User: How does this 68-residue minibinder sit on its target, a MarR family transcriptional regulator from Alteromonadaceae?

Target sequence: MNSDIIDSLLADWAKQKPDMAGTGMAASARIIHLGNRFEQNVNQFLKTHGINYTDFDILATLRRKGSPFQLSPGELQKSVILTSGAMTACLKRLENKGLVKRTVSDGDRRGVKVTLTTKGNTLIEESIAGRFALADKSVCALDESELSTLITLLRKISLSSG

Starting design: GDEFRRAVIQEIRRYFRANRPRSLAEADAAIQRIMDRLGVPEDERADVHLELMDNFRDHRRINFGLRL

Folding the sequences together gives this model.
Amino acid sequence: MNSDIIDSLLADWAKQKPDMAGTGMAASARIIHLGNRFEQNVNQFLKTHGINYTDFDILATLRRKGSPFQLSPGELQKSVILTSGAMTACLKRLENKGLVKRTVSDGDRRGVKVTLTTKGNTLIEESIAGRFALADKSVCALDESELSTLITLLRKISLSSG
Amino acid sequence: GDEFRRAVIQEIRRYFRANRPRSLAEADAAIQRIMDRLGVPEDERADVHLELMDNFRDHRRINFGLRL
Repeated sequence: MNSDIIDSLLADWAKQKPDMAGTGMAASARIIHLGNRFEQNVNQFLKTHGINYTDFDILATLRRKGSPFQLSPGELQKSVILTSGAMTACLKRLENKGLVKRTVSDGDRRGVKVTLTTKGNTLIEESIAGRFALADKSVCALDESELSTLITLLRKISLSSG
Repeated sequence: GDEFRRAVIQEIRRYFRANRPRSLAEADAAIQRIMDRLGVPEDERADVHLELMDNFRDHRRINFGLRL
């Protein structure tokens, strides 16, 4: 069995504080460490496609809703975790890049809808495939049963932690 | 210029290192209040937001660091 840096840190603490339990830290610290690593990997991947994480999240949300790949800014705000000032700025930049366009609401020109362009749809289609492949690579050390167990255990923590 | 925007970004970063707003609306209001206080021209505010969102740690701290 290989050891990692968290095992090292906990071994050192066990020498200094032998009556402190370390099992919660062994899990918690690894989750934090892996989360940081996975986020860095995703950011690097998206940079090679000329978009940041927020861009990807917006484009993916539009794509996920199905044809005609459009939502109002308010509807986007319900699905994308982003401050409203940042949403406005990001949408303007995406429009300037030709990845989305803003159109007038059907029937009553009171609202604006954000719609994927053909260029935007092509970009998000390619990026989604790569993003899922990256996720698979990130957990490829686990077999199917181990991965299923991990998913169940992470969901349990997510739902019951306060 | 660039020095001014850098100072604005640094002030926003300082705020979010020390404070965890309870909602995205509070986070947004805090950013707006800082930009108002520092006199950020309206036509430069989008660039401040974009620079923050282009930095992964700033994005995470602002949008996912909310106090629960």

Expert: The structures are predicted, and the effect of each replacement is inferred from a computed assessment of the interface, not measured.

The binder's second helix sets Leu24 and Asp28 against the target stretch from Ile81 to Gly85. Its third helix lays His49, Leu50 and Met53 along the target helix bearing Gly85 to Arg93, while binder Asp54 forms a salt bridge with that arginine. From the fourth helix, Phe56, His59 and Arg60 meet the patch around target Glu39 and Tyr53. Binder Asn63 and Phe64 both rest on target Ile81.

User: What happens with Met53Tyr/Asn63Gln in the binder?

Expert: The calculation strongly disfavors this step. Binder Met53 originally nestles against target Leu82, Ala86 and Cys90, while binder Asn63 hydrogen-bonds to the backbone of target Thr83. The variant has no reliable placement. A rigid ring may crowd the methionine's site, or a longer amide may miss the backbone.

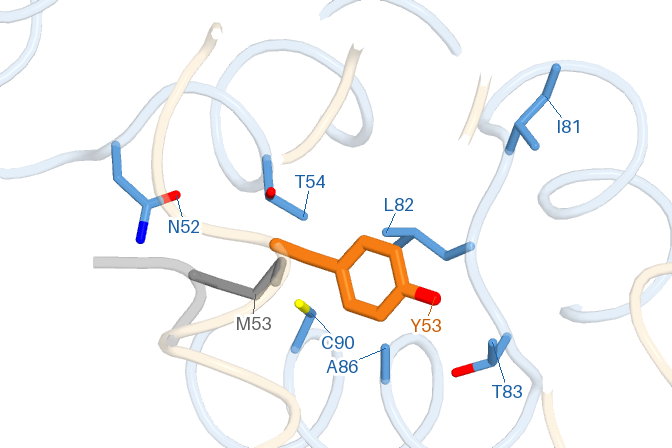
Met53Tyr near target Leu82, Ala86 and Cys90, with the old side chain gray, the new one orange and target residues blue. Dashes in these pictures mark polar contacts in a single prediction; some don't hold up in repeat predictions, and the text doesn't count them.

User: And Phe56Asn/His59Tyr/Leu66Phe?

Expert: Predicted affinity decreases sharply. Beforehand, binder Phe56 lies against target Glu39, Asn43 and Tyr53, binder His59 hydrogen-bonds to target Thr54, and Leu66, in the binder's tail, has no lasting partner. Afterward, the docking is too uncertain to read, so no single replacement can be blamed.

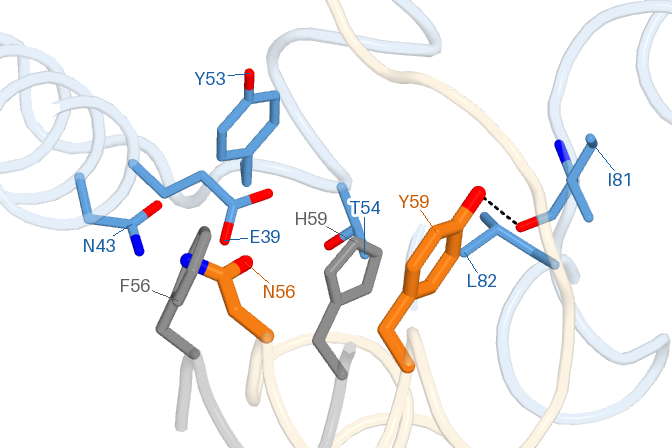
Phe56Asn/His59Tyr with target Glu39, Asn43, Tyr53 and Thr54.

User: How does Pro21Ile/His49Tyr/Arg61Leu fare?

Expert: The predicted effect is negative. Binder Tyr49 covers target Gly85 and Ala86 as the histidine does, while the binder's loop position 21 and helical position 61 stay off the target. Binder Phe64 gains contact with target Tyr53, but binder Asp28 loses its hydrogen bond to target Ser84. The cost may be indirect.

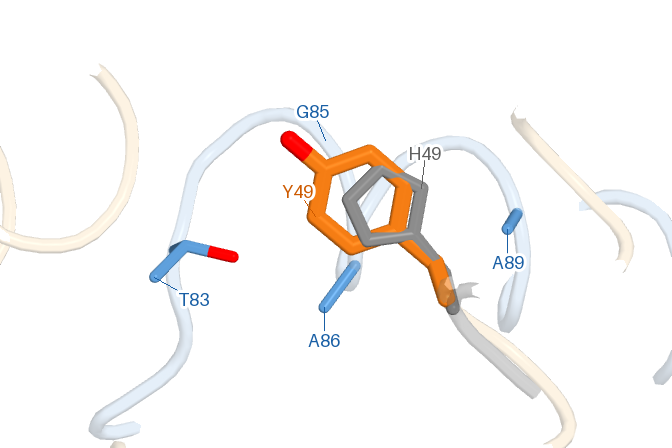
His49Tyr beside target Gly85 and Ala86.

User: What about His49Tyr alone?

Expert: Predicted affinity is essentially unchanged. Either ring lies over target Gly85 and Ala86, whose small size leaves room for a flat side chain, and binder Leu24 adds contact with target Thr83. The previous setback therefore probably involves the other replacements. The starting design remains the best design so far.

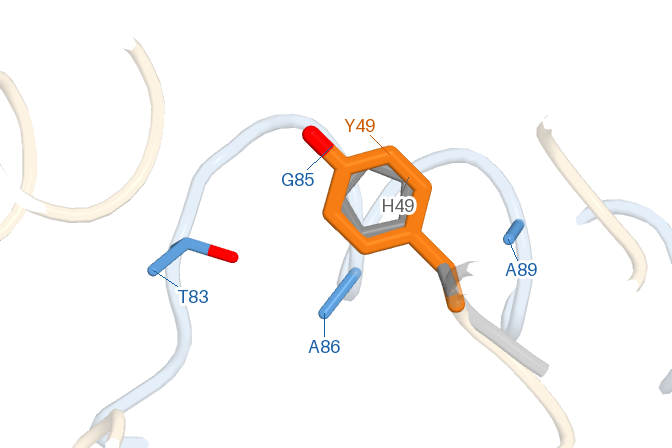
His49Tyr with target Thr83, Gly85, Ala86 and Ala89.

User: What does Met35Phe do in the second helix?

Expert: The modelled interface deteriorates. Neither side chain steadily touches the target, yet binder Asp28 now merely rests against target Ser84 instead of hydrogen-bonding to it. The bulkier ring may alter how the binder's own helices pack.

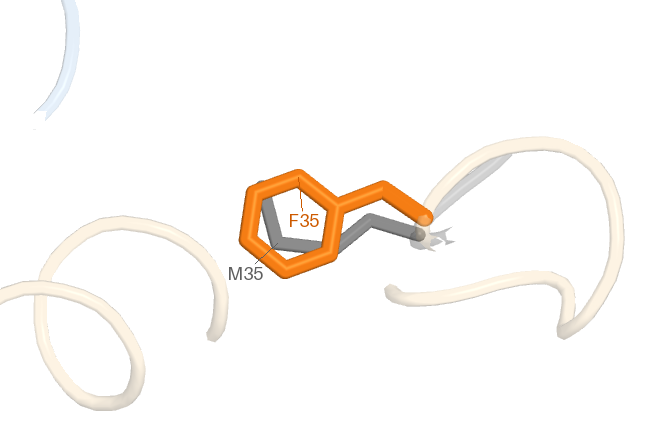
Met35Phe, with no target residue near enough to draw.

User: And Phe64Gly, at the start of the tail?

Expert: This is expected to be a much weaker binder. The ring that leans on target Ile81 disappears, and no dependable binding arrangement emerges. Glycine removes hydrophobic surface and loosens the backbone, and either could matter.

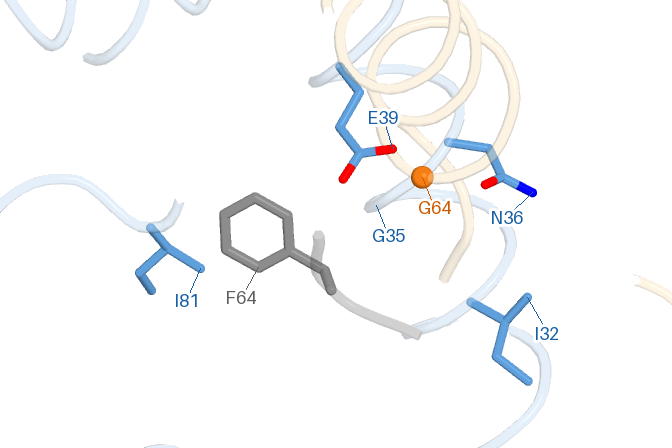
Phe64Gly overlaid on the earlier pose, near target Asn36, Glu39 and Ile81.

User: What comes of Asp54Thr/Arg60Lys?

Expert: The predicted effect is strongly negative. The original residues form salt bridges, binder Asp54 with target Arg93 and binder Arg60 with target Glu39, whereas the variant cannot be placed with confidence. Threonine removes a charge, while lysine keeps one but changes its reach and geometry.

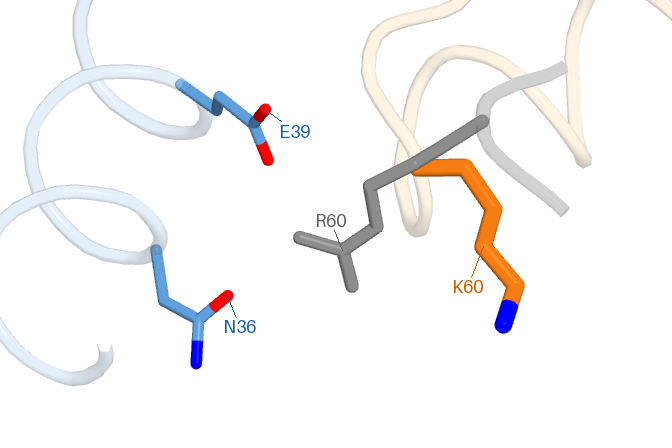
Arg60Lys overlaid on the earlier pose, with target Asn36 and Glu39.

User: And Asp54Ser by itself?

Expert: It too is heavily disfavored by the calculation. Binder Asp54 hydrogen-bonds to target Asn52 besides pairing with target Arg93, and with serine the docking becomes uncertain. A small hydroxyl seems a poor substitute for the carboxylate, which could also explain the preceding step.

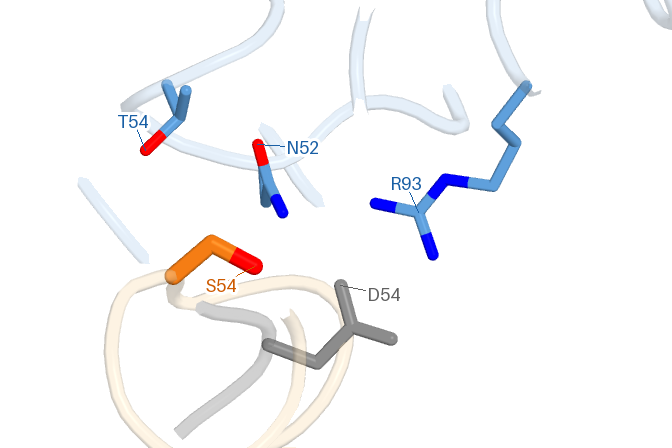
Asp54Ser overlaid on the earlier pose, with target Asn52, Thr54 and Arg93.

User: How about Leu24Arg/Asp28Glu/Phe64Leu?

Expert: Predicted affinity decreases greatly. Binder Leu24 normally covers target Ile81 and Leu82, and binder Asp28 hydrogen-bonds to target Ser84 and the Gly85 backbone. The variant finds no convincing seat. Charge on a hydrophobic patch, an overlong acid and the lost ring beside target Ile81 are all plausible causes.

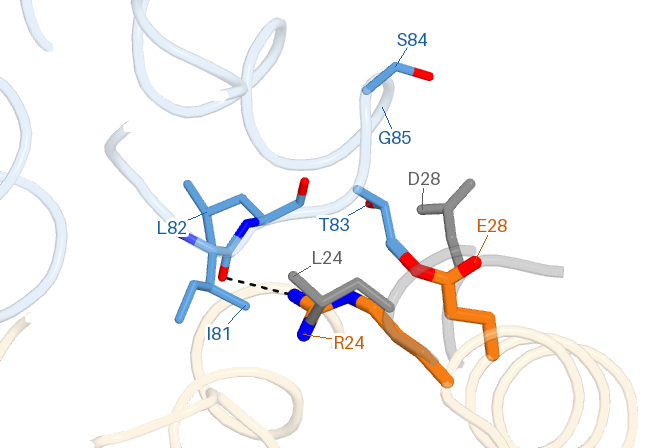
Leu24Arg/Asp28Glu along target Ile81 to Gly85.

User: What is the result of His49Tyr/Phe56Asn/Asn63Thr?

Expert: The modelled interface improves, making this the best design so far, and all three replacements carry forward. Binder Asn56 keeps contact with target Glu39 and Tyr53 and adds a hydrogen bond to target Asn43, so an amide plausibly suits this polar patch. Binder Tyr49 still covers target Gly85 and Ala86. Binder Thr63 touches target Ile81 but gives up the bond to target Thr83.

Elsewhere, binder Asp28 trades its hydrogen bond with target Ser84 for one with target Thr83, and binder Asp54 gains one to target Thr54. His49Tyr is neutral alone, but the other two are not separated.

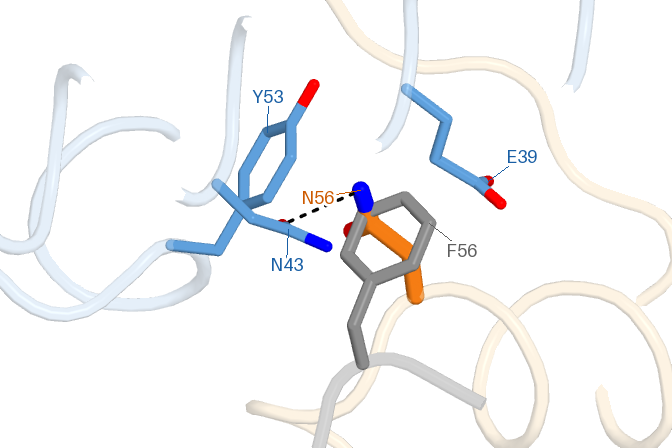
Phe56Asn among target Glu39, Asn43 and Tyr53.

User: From that design, what does Leu24Trp/Arg67Met do?

Expert: The modelled interface deteriorates severely. In the tail, binder Arg67 lies against target Tyr53 and Asp57, whereas methionine reaches a largely hydrophobic group including target Val42, Phe45 and Leu46. Binder Trp24 meets target Ser79 and Ile81, leaving Leu82. The binder shifts, and its Asp28 loses hold of target Thr83 and Gly85, a loss the new packing apparently cannot repay.

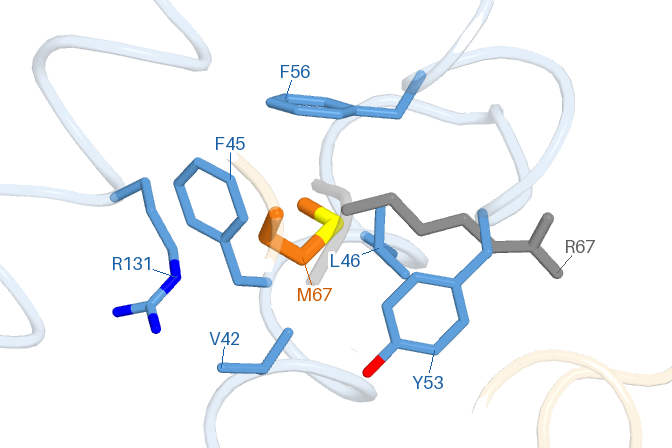
Arg67Met near target Val42, Phe45, Leu46 and Tyr53, with the old binder overlaid on the new pose.

User: And Gly65Ala/Leu66Lys/Arg67Tyr?

Expert: A far weaker binder is expected. Binder Gly65 and Leu66 graze target Ile81, and binder Arg67 meets target Tyr53 and Asp57, but none of their successors keeps a steady contact. Binder Asp54 also loses its hydrogen bond to target Thr54. Releasing the tail may unsettle the neighboring interface.

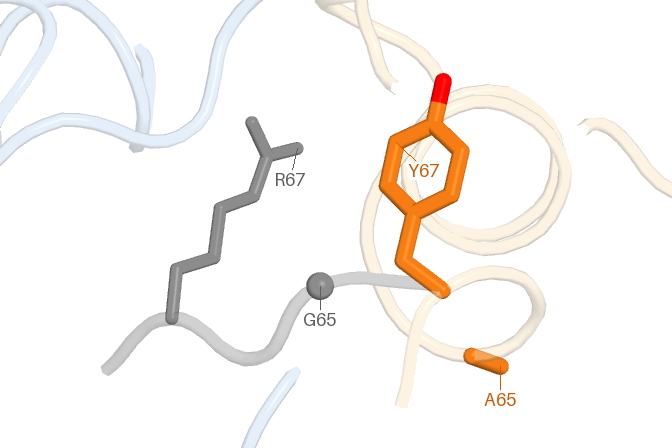
Gly65Ala/Arg67Tyr, with the old binder overlaid on the new pose and no target residue near enough to draw.

User: What about just Leu66Phe?

Expert: Predicted affinity increases, and the replacement joins the best design so far. Phenylalanine only brushes target Ile81, as leucine does, so its own contacts do not explain the gain. Binder Arg67 acquires a backbone hydrogen bond with target Tyr53, suggesting a better-seated tail.

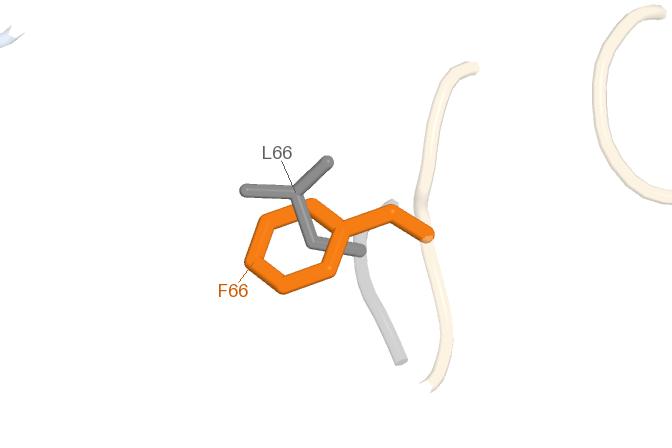
Leu66Phe, with no target residue close enough to show.

User: Does Pro21Ala change anything?

Expert: The predicted effect is about neutral, and proline stays. Neither residue has a lasting target contact, and this binder loop seems not to need proline's rigidity.

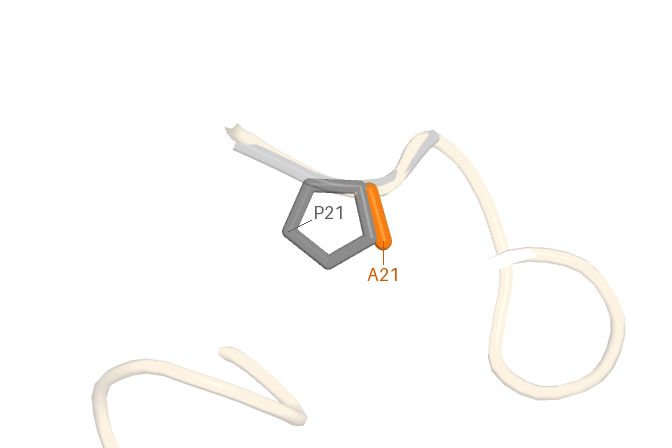
Pro21Ala, with no target residue within drawing range.

User: How does Asp28Leu/Asp54Tyr compare?

Expert: The calculation disfavors it by a wide margin. Binder Asp28 hydrogen-bonds to target Thr83 and the Gly85 backbone, which a leucine side chain cannot do. Tyrosine likewise cannot reproduce binder Asp54's salt bridge with target Arg93. No trustworthy pose remains, though the share of each loss is unknown.

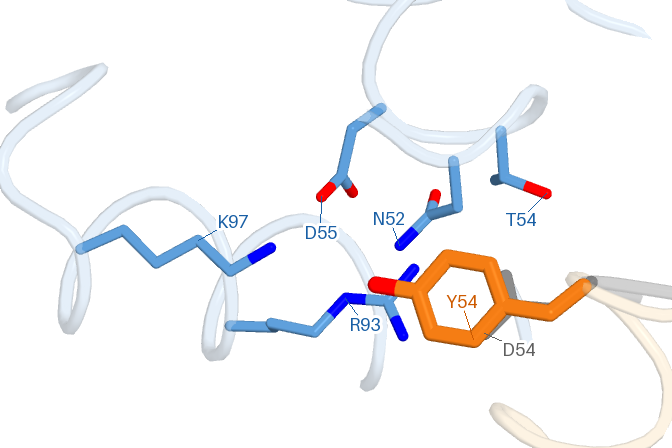
Asp54Tyr overlaid on the earlier pose, near target Asn52, Thr54 and Arg93.

User: And Ala27His, in the second helix?

Expert: There is a large decrease in predicted affinity. Binder Ala27 just skims target Thr83, and with histidine the binder's position is unresolved. That light contact may mark a tight gap with no room for a ring.

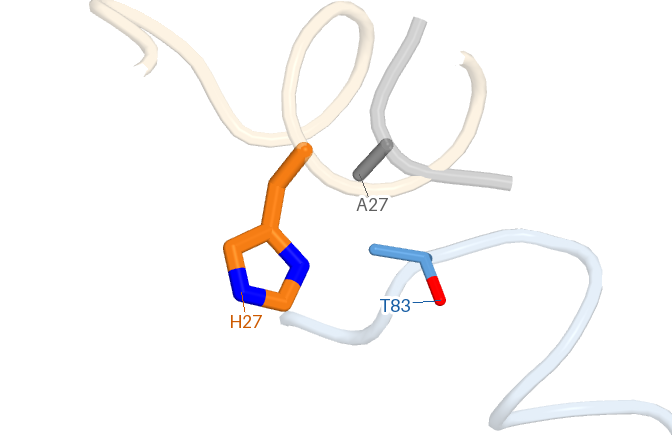
Ala27His beside target Thr83.

User: What follows from Tyr49Met/Arg67Gln?

Expert: The predicted effect is very negative. Binder Tyr49 provides a flat cover for target Gly85 and Ala86, while binder Arg67 contacts target Tyr53 and Asp57 and hydrogen-bonds to target Thr54. The variant has no clear docking, perhaps for lack of the ring, the charge or both.

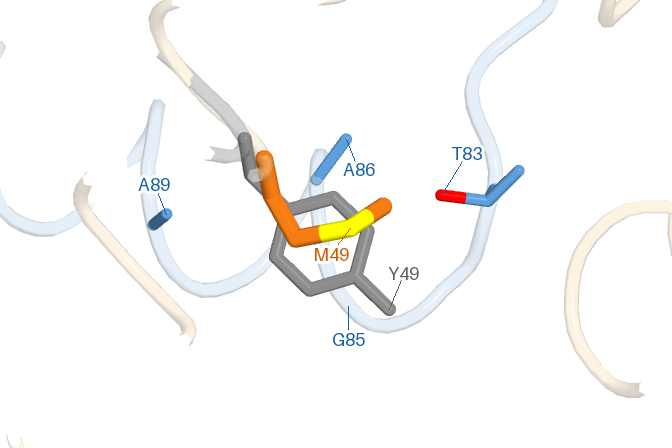
Tyr49Met near target Gly85, Ala86 and Ala89.

User: And Arg67Phe on its own?

Expert: It is expected to be a much weaker binder. Phenylalanine offers neither a positive charge beside target Asp57 nor a side-chain hydrogen bond to target Thr54, and the complex cannot be modelled reliably. Together with the variants carrying methionine, tyrosine or glutamine here, this suggests a need for arginine's long, charged side chain.

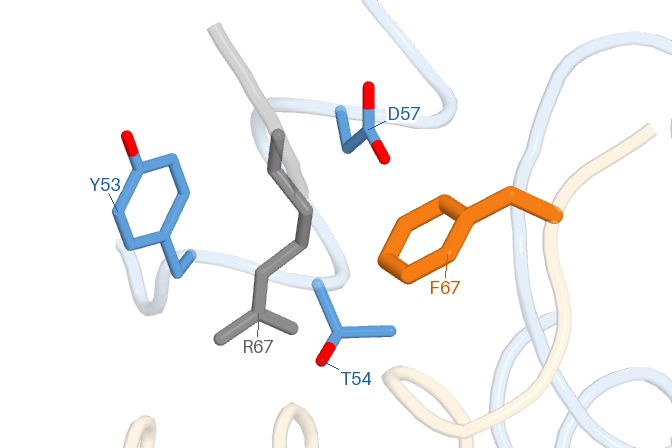
Arg67Phe overlaid on the earlier pose, with target Tyr53, Thr54 and Asp57.

User: What does Gln10Asp/His59Tyr do?

Expert: This step is favored by the calculation, and both replacements are kept. By now binder His59 hydrogen-bonds to the backbone of target Ile81. Tyrosine preserves that bond and adds packing against target Leu82, which plausibly suits its larger ring. Position 10, in the binder's first helix, has no steady target contact either way, though an indirect contribution is possible.

Binder Ala46 now meets target Ala89, binder Phe66 settles onto target Ile81 as binder Thr63 leaves it, and binder Arg67 gains a salt bridge with target Glu39. Binder Met53 loses a backbone hydrogen bond with target Thr54.

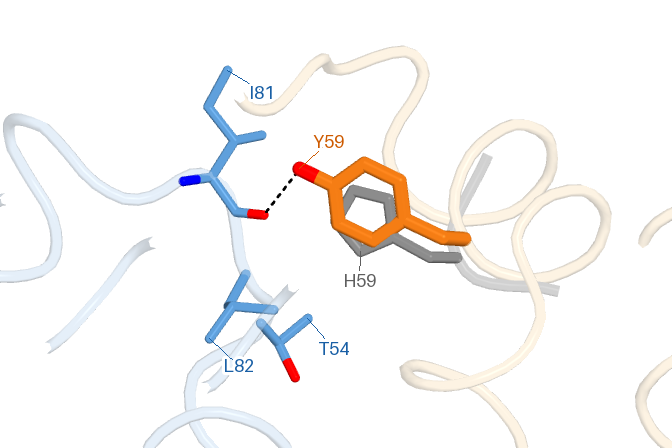
His59Tyr with target Thr54, Ile81 and Leu82.

User: Which design is best overall?

Expert: The one carrying Gln10Asp/His49Tyr/Phe56Asn/His59Tyr/Asn63Thr/Leu66Phe. It is expected to be a much stronger binder than the starting design, and its interface is predicted with confidence.

Final design: GDEFRRAVIDEIRRYFRANRPRSLAEADAAIQRIMDRLGVPEDERADVYLELMDNNRDYRRITFGFRL

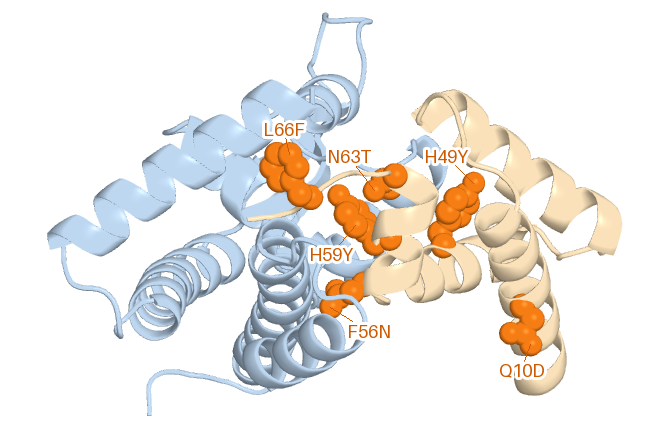
The whole final complex, with the target pale blue, the binder pale orange and side chains that differ from the start as orange spheres.

User: So what does this target want from a binder?

Expert: The predictions favor hydrophobic packing held in register by charged and polar anchors. Binder Leu24, Met53, Tyr59 and Phe66 surround target Ile81 and Leu82. A flat ring at binder position 49 covers target Gly85 and Ala86, and binder Leu50 lies on target Ala89 and Cys90.

The favored anchors are aspartate at binder position 28 for target Thr83 and Gly85, and another at binder position 54 for target Arg93. Binder Arg60 and Arg67 supply positive charge for target Glu39, while the amide of binder Asn56 pairs with target Asn43.

Single replacements argue against neutralizing binder Asp54, putting phenylalanine at binder position 67 or 35, enlarging binder Ala27, or cutting binder Phe64 down to glycine. Context matters too: Phe56Asn/His59Tyr/Leu66Phe is strongly disfavored on the starting design, yet all three appear in the final one. The predictions favor that trio in the company of binder Asp10, Tyr49 and Thr63, so each side chain is best judged within the whole design.